The target was a plasmid stabilization protein from Alphaproteobacteria. Its binding site combined a short strand with a helical surface on which hydrophobic side chains lay among charged ones.

Target sequence: MKLALSRAAAAELDELLGYVGERNPSAAAHVEASLRQTFDRICRYPEAAERVEQRPAVRRVPLVRYPYVIYYELSPDTVTILRILHGARRQPWSAEGDEP

Starting nanobody: QVQLVESGGGLVQAGGSLRLSCAASGYTSSIYSMGWYRQAPGKERELVAGIIWFVGVTYYADSVKGRFTISRDNAKNTVYLQMNSLKPEDTAVYYCAAKLLRGLRQPYWGQGTQVTVSS

Backbone model:
């Protein structure tokens, strides 16, 4: 499977790694490794992850060892990462509104 | 320290194509991402396209998706921007940016290359 990032997910990734790196510069490398592992798992098993109830085409998976959730969608040959959000934040596509 | 050298800018008629390249040199740590931004006179610098290096993942601004393609040569620490179906609205100075993992909020910038698309 090819892997792609939405512009929103790319910005969220930069913010996440910047936030971690400001507080603990060496931890940013560990987060990068966790992202690699998680993206690899998504590309190998793209249909295994839980679907988002109000947007069944969207799937969610936790980032390994960190409190973030990765939201993605599938096409026949591509996994597109839509959002990377802290697990304590309001989920996208909630009853209050959609923000994909 | 990281130095970025852009090339490939110029004047082209609408509907035409250009290929930009940006080579990174002088750094001692792994690049996290490289990409292209552009700035037209009187406007803010905006993202055009980027690559997250460790997974090879690309991303694009909506205004260029389907027309522009970013690619890389890992061995040379170089990114390319293939710009097709150019429009006058694409006229800007195009800047290469590189982010290292240990300074993600302080990207390195090239000096820029002018792209001018005439009608």
């Amino acid at each position: 499977m090819k892997l792609a990032l939405s512009r929103a997910a790319a910005a969220e990734l930069d913010e996440l790694l910047g936030y971690v790196g400001e507080r603990n510069p060496s931890a940013a490398a560990h987060v990068e490794a966790s992202l690699r592992q998680t993206f690899d798992r998504i590309c190998r098993y793209p249909e295994a992850a839980e679907r988002v109830e109000q947007r069944p085409a969207v799937r969610r998976v936790p980032l390994v060892r960190y409190p973030y959730v990765i939201y993605y969608e599938l096409s026949p040959d591509t996994v597109t990462i839509l959002r990377i959000l802290h697990g304590a934040r309001r989920q996208p596509w909630s009853a209050e509104g959609d923000e994909p | 320290q990281v130095q970025l050298v852009e090339s490939g800018g110029g004047l082209v008629q609408a509907g035409g194509s250009l290929r930009l390249s940006c080579a990174a040199s002088g750094y001692t740590s792994s690049i996290y991402s490289m990409g292209w931004y552009r700035q037209a006179p009187g406007k803010e610098r905006e993202l055009v396209a980027g690559i997250i290096w460790f997974v090879g993942v690309t991303y694009y601004a909506d205004s260029v998706k389907g027309r522009f393609t970013i690619s890389r040569d890992n061995a040379k620490n170089t990114v390319y921007l293939q710009m097709n179906s150019l429009k006058p609205e694409d006229t800007a100075v195009y800047y290469c940016a590189a982010k290292l993992l240990r300074g993600l909020r302080q990207p390195y910038w090239g000096q820029g290359t002018q792209v001018t698309v005439s009608s």

Every structure and outcome described here was predicted by computation, and none was measured experimentally.

In the starting model, the binder's CDR2 ran along target strand residues L3 to L5 and reached L13, L35 and F39 on the helices. CDR1 and CDR3 shared target L17, while CDR3 formed salt bridges to target D14, E15 and E22. Each candidate was made from the parent sequence, meaning the best design at that point, and compared with it.

The first candidate was F54L/L104V. In CDR2, F54 had rested against target E32, L35 and R36, with a backbone hydrogen bond to R36, and in CDR3, L104 had covered target L17. Predicted affinity decreased. No reliable bound arrangement emerged, but both side chains had become smaller and may have left hydrophobic surface uncovered.

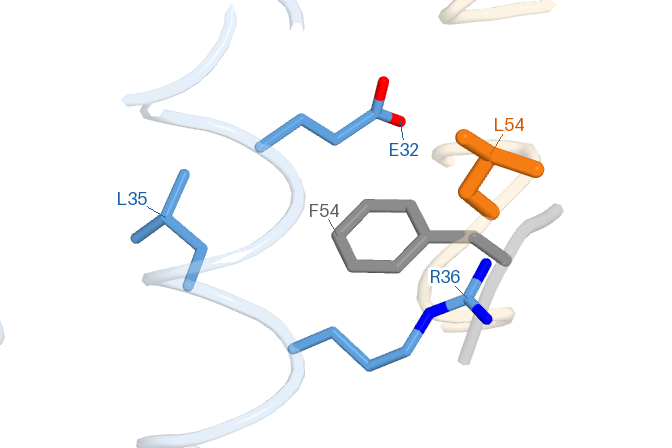
F54L is shown with target E32, L35 and R36, the old side chain in gray, the new one in orange and the target residues in blue. Here and below, any dashes link polar atoms that lie close in one sampled model; the text counts only contacts that most of the models share.

T58V/K99H changed a CDR2 threonine whose backbone paired with that of target L5, and the CDR3 lysine that bridged to target D14. The calculation disfavored it and could not place the binder with confidence. Histidine, shorter and mostly neutral, was probably a poor partner for the aspartate, though valine may also have contributed.

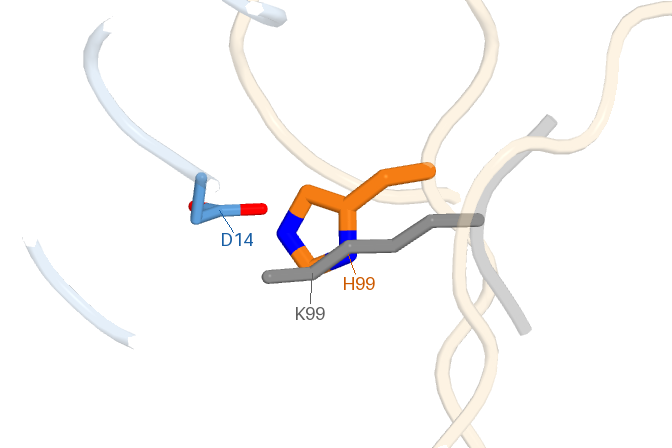
K99H is shown beside target D14.

In Y59R/K99Y, the same lysine was replaced along with Y59, whose ring in CDR2 had lain on target L5 and A10. Computed binding went down sharply. The complex was too uncertain to read, but removing a salt bridge while putting a charge on a nonpolar patch offered a plausible explanation.

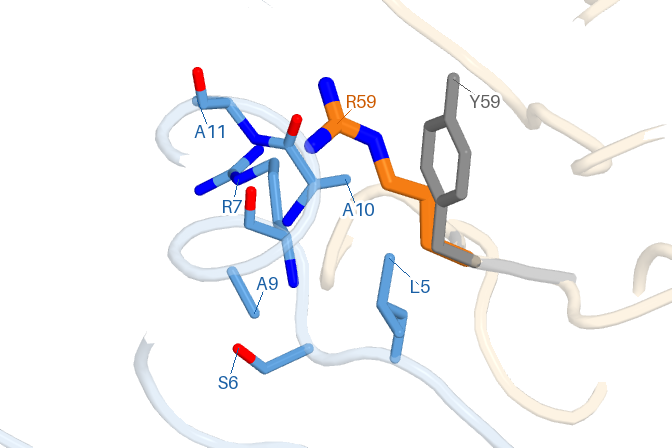
Y59R is overlaid on the parent's pose, near target L5, R7 and A10.

L104F/R105I altered neighbors in CDR3, where L104 had touched target L17, and R105 had lain against target G18 and paired with E15 and E22. This candidate underperformed badly in silico, with no dependable pose. Isoleucine could not pair with the glutamates, and the larger phenylalanine may have fitted poorly.

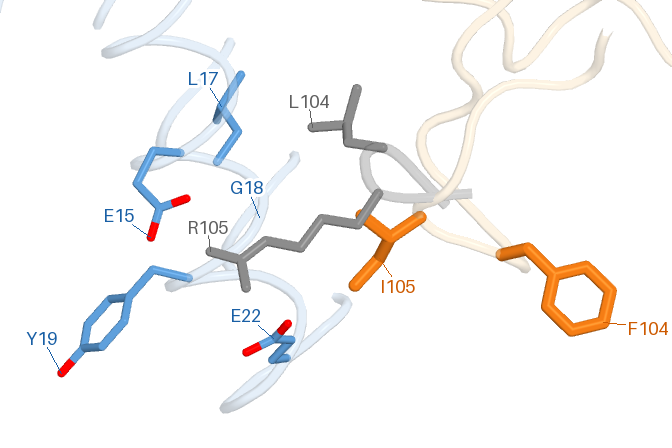
L104F and R105I are superimposed on the parent's pose, with target E15, L17, G18 and E22.

Next came I52V/L101R. In CDR2, I52 had contacted target L13, while L101 in CDR3 had sat against target A28, A29 and E32. Predicted affinity increased, and this became the parent sequence. V52 still reached target L13, and R101 gave up the alanines but formed a salt bridge with E32. Elsewhere, binder F54 gained contact with target L17, and R105 lost its bridge to target E15. Giving an acidic residue a complementary charge was the likeliest benefit, although the two substitutions were not separated.

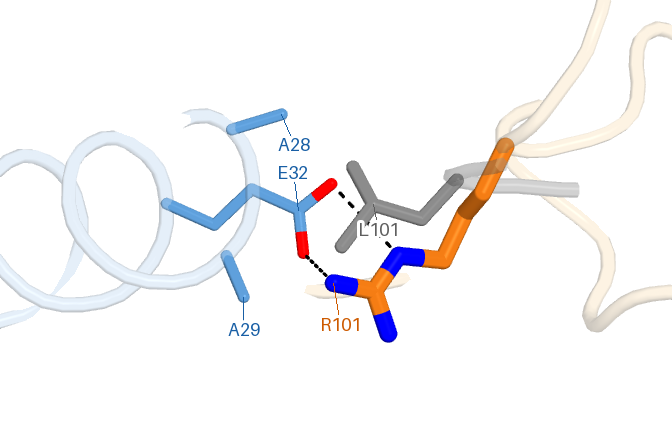
L101R is shown with target A28, A29 and E32.

Y32Q/V52D replaced the CDR1 tyrosine, then resting on target D14 and L17, and the valine against target L13. It was strongly disfavored by the calculation. No convincing complex formed, perhaps because burying a carboxylate against leucine is costly and glutamine lacks the ring's broad face.

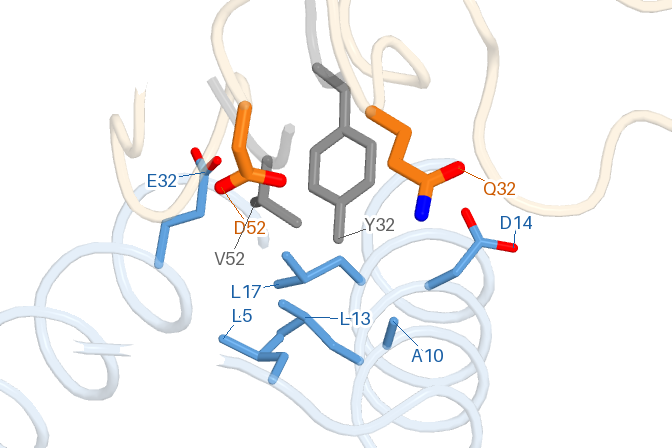
Y32Q and V52D appear with target residues including L13, D14 and L17.

Y32W/T58F enlarged that same tyrosine and the threonine paired with target L5. Computed binding fell steeply, and the binder's placement was uncertain. Either ring could have crowded the interface, with phenylalanine possibly disturbing the backbone pairing.

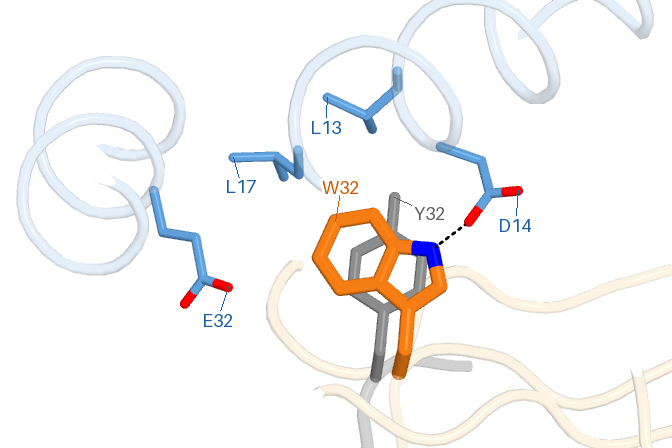
Y32W is shown among target L13, D14, L17 and E32.

With Y32N/K99E, both changes fell on binder residues touching target D14, the tyrosine also covering L17. Predicted affinity dropped a long way. There was no trustworthy pose to inspect, but glutamate would be expected to repel the aspartate that lysine had attracted, and asparagine would cover less of the leucine.

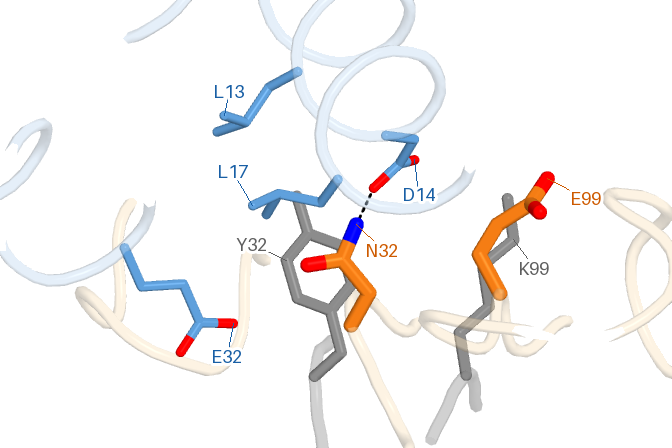
Y32N and K99E are drawn with target L13, D14, L17 and E32.

G56D/G103N replaced glycines in CDR2 and CDR3, neither of which had touched the target consistently. The candidate outperformed the parent sequence in silico and took its place. The new residues made no lasting contact either, so the interface did not explain the gain. Reduced loop flexibility was one possibility.

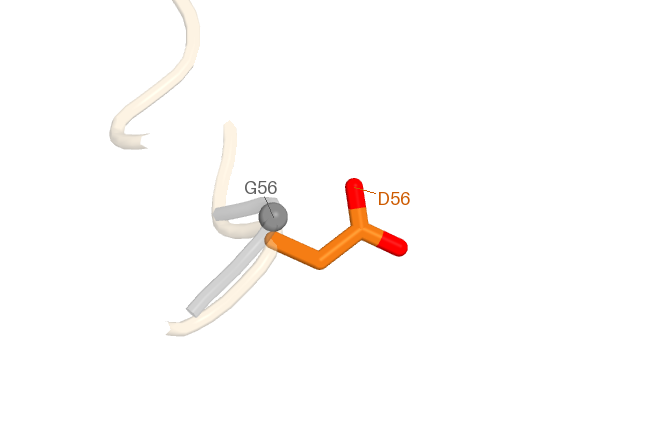
G56D is shown with no target residue near enough to draw.

Y59N/R101S exchanged the ring on target L5 and A10, and the arginine paired with target E32, for small polar residues. Computed binding went down markedly. N59 only grazed target L5, S101 scarcely reached E32, and binder framework residue L47 lost contact with target R7. Both replacements were probably too short to do their predecessors' work.

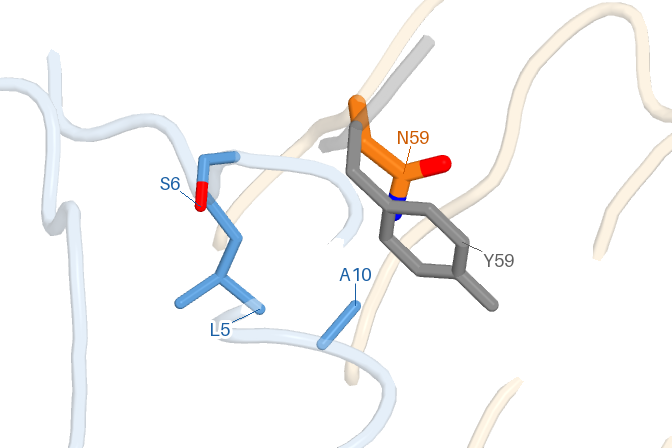
Y59N is shown beside target L5, S6 and A10.

In V55D/T58L, the CDR2 valine had lain against target R36 and F39, and the threonine had paired with the target strand. The calculation disfavored this heavily and settled on no clear pose. Although an arginine was nearby, aspartate probably suited the phenylalanine surface poorly. Leucine's share could not be separated.

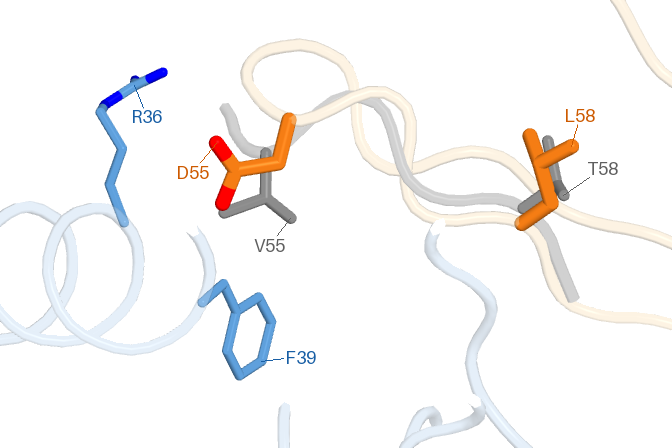
V55D and T58L are laid onto the parent's pose, with target R36 and F39.

Y59W/R105K kept an aromatic residue where tyrosine had met target L5 and A10, and a positive charge where arginine had bridged to target E22. It underperformed by a wide margin in silico. W59 retained both contacts, but K105 hardly reached the glutamate, and binder L47 again came away from target R7. Arginine's reach may have mattered, or the bulkier tryptophan may have shifted the binder.

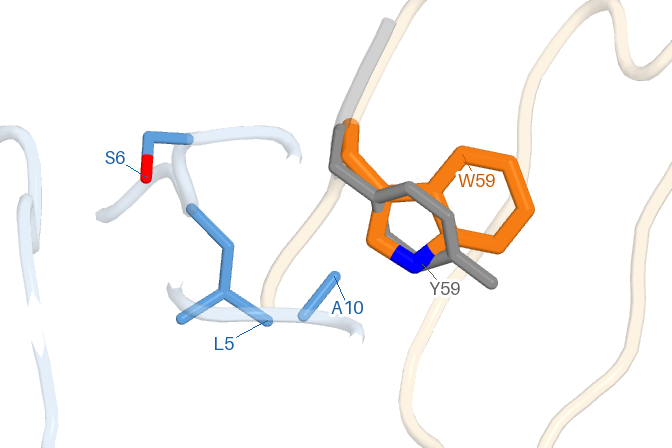
Y59W appears with target L5, S6 and A10.

Y32H/F54M changed two rings that shared target L17. Y32 had also hydrogen-bonded to target D14, and F54 had contacted target E32, L35 and R36. Predicted affinity decreased greatly. The hydrogen bonds to D14 and R36 survived, as did contact with E32, but neither new residue reached L17, and methionine also lost L35. This suggested that polar contacts could not make up for missing hydrophobic packing.

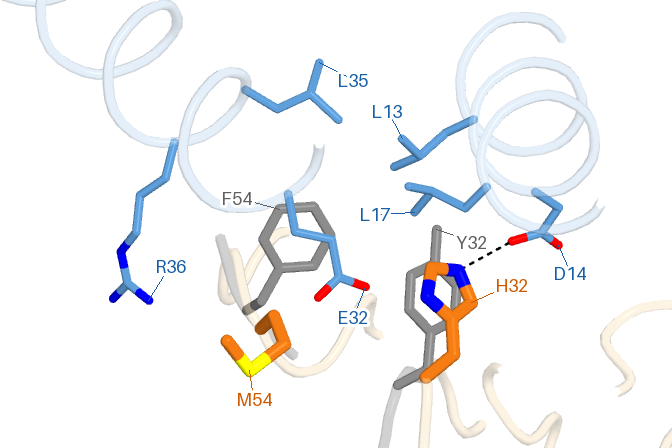
Y32H and F54M are shown with target D14, L17, E32, L35 and R36.

V55I/V57A enlarged the valine on target R36 and F39 and trimmed the one lying along target L3, A4 and L5. The calculation favored it, making it the new parent sequence. I55 added contact with target L3, while A57 kept L3 and L5, and binder T58 gained a backbone hydrogen bond to L3. The smaller alanine may have let the strands pair more closely. Binder R101 also came near target R36, a possible repulsion.

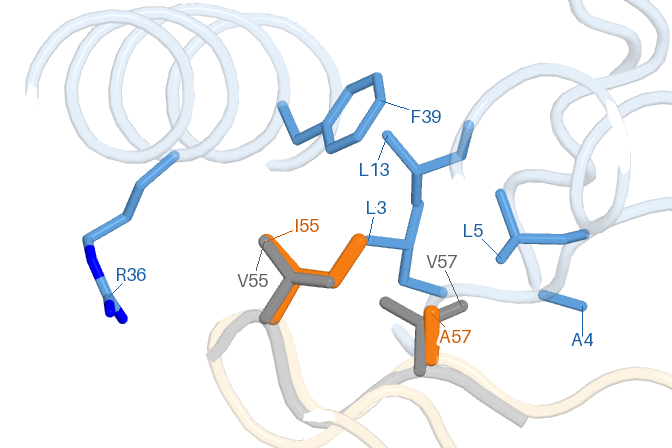
V55I and V57A are drawn with target L3, A4, L5, R36 and F39.

I55V/D56G restored two starting residues, replacing the isoleucine on target L3, R36 and F39 and an aspartate that just brushed L3. Computed binding was essentially unchanged, and the parent sequence was retained. V55 lost the L3 contact, and G56 remained marginal. Unless the reversions offset each other, the earlier gains probably owed more to V57A and G103N.

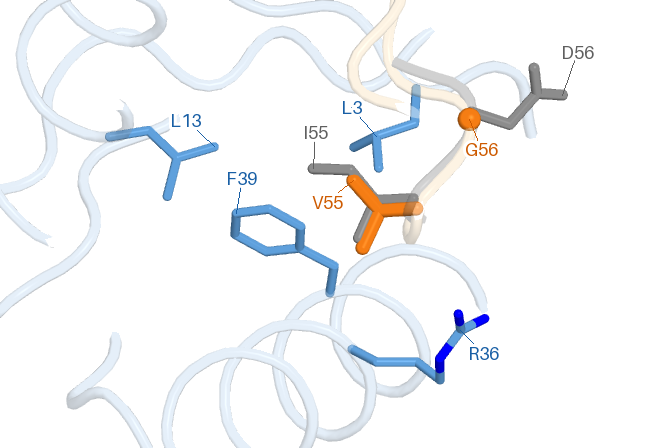
I55V and D56G are shown with target L3, L13, R36 and F39.

F54T/R105Y replaced the ring spanning target L17, E32 and L35 and the arginine paired with target E22. Predicted affinity fell substantially. T54 made only glancing contact with target E32 and R36, while Y105 lay on target G18 without a salt bridge. Those losses apparently outweighed any relief from binder R101 no longer sitting close to target R36.

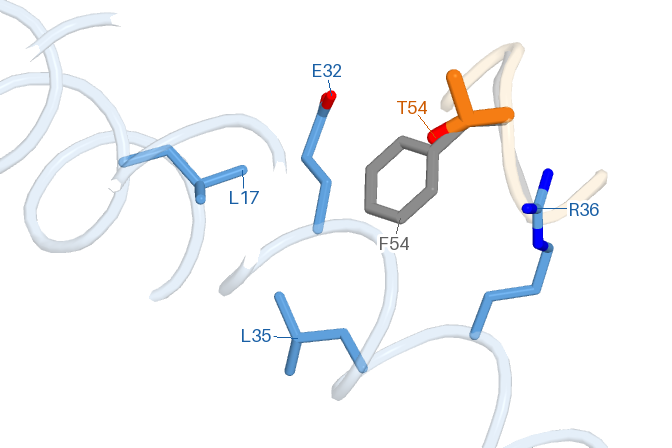
F54T is shown among target L17, E32, L35 and R36.

F54L/L104D changed that phenylalanine together with the CDR3 leucine, both of which had touched target L17. The candidate fared far worse in silico. L54 kept target E32, L35 and the backbone bond to R36 but missed L17, D104 made no steady contact, and binder I55 lost target R36. Uncovering L17 from both sides was a likely cause.

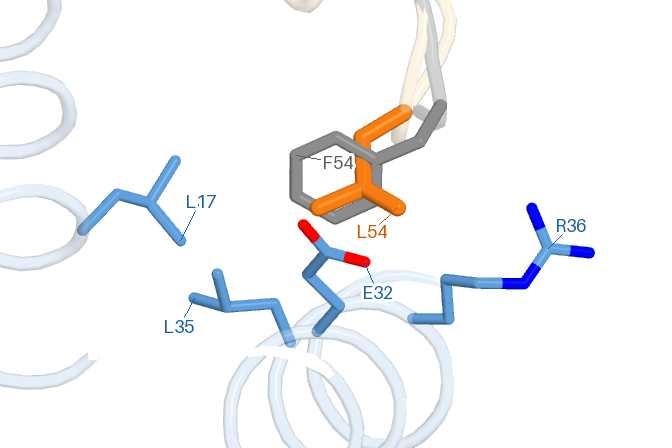
F54L is drawn with target L17, E32, L35 and R36.

The best design overall was therefore the V55I/V57A candidate, which carried I52V/V55I/G56D/V57A/L101R/G103N relative to the start. Its predicted binding was far better than that of the starting nanobody, and its interface was modelled with confidence.

Final sequence: QVQLVESGGGLVQAGGSLRLSCAASGYTSSIYSMGWYRQAPGKERELVAGIVWFIDATYYADSVKGRFTISRDNAKNTVYLQMNSLKPEDTAVYYCAAKLRRNLRQPYWGQGTQVTVSS

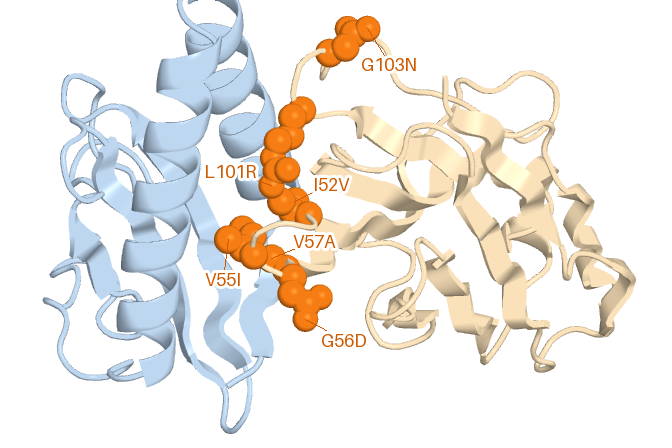
The final complex is shown with the target in pale blue, the binder in pale orange and the side chains that differ from the start as orange spheres.

Because substitutions came in pairs, preferences at single positions remained inferences. The predictions favored a hydrophobic center, with binder Y32, F54 and L104 around target L17, a small aliphatic residue at 52 against target L13, and valine or isoleucine at 55 against target F39. Along the target strand, they favored alanine at 57, backbone pairing through T58, and tyrosine at 59. Around this center they favored long, positive side chains, with binder K99, R101 and R105 meeting target D14, E32 and E22 respectively. They disfavored candidates that removed those charges, replaced the aromatic residues at 32, 54 or 59, even with other rings, or put aspartate at the packing positions 52, 55 and 104.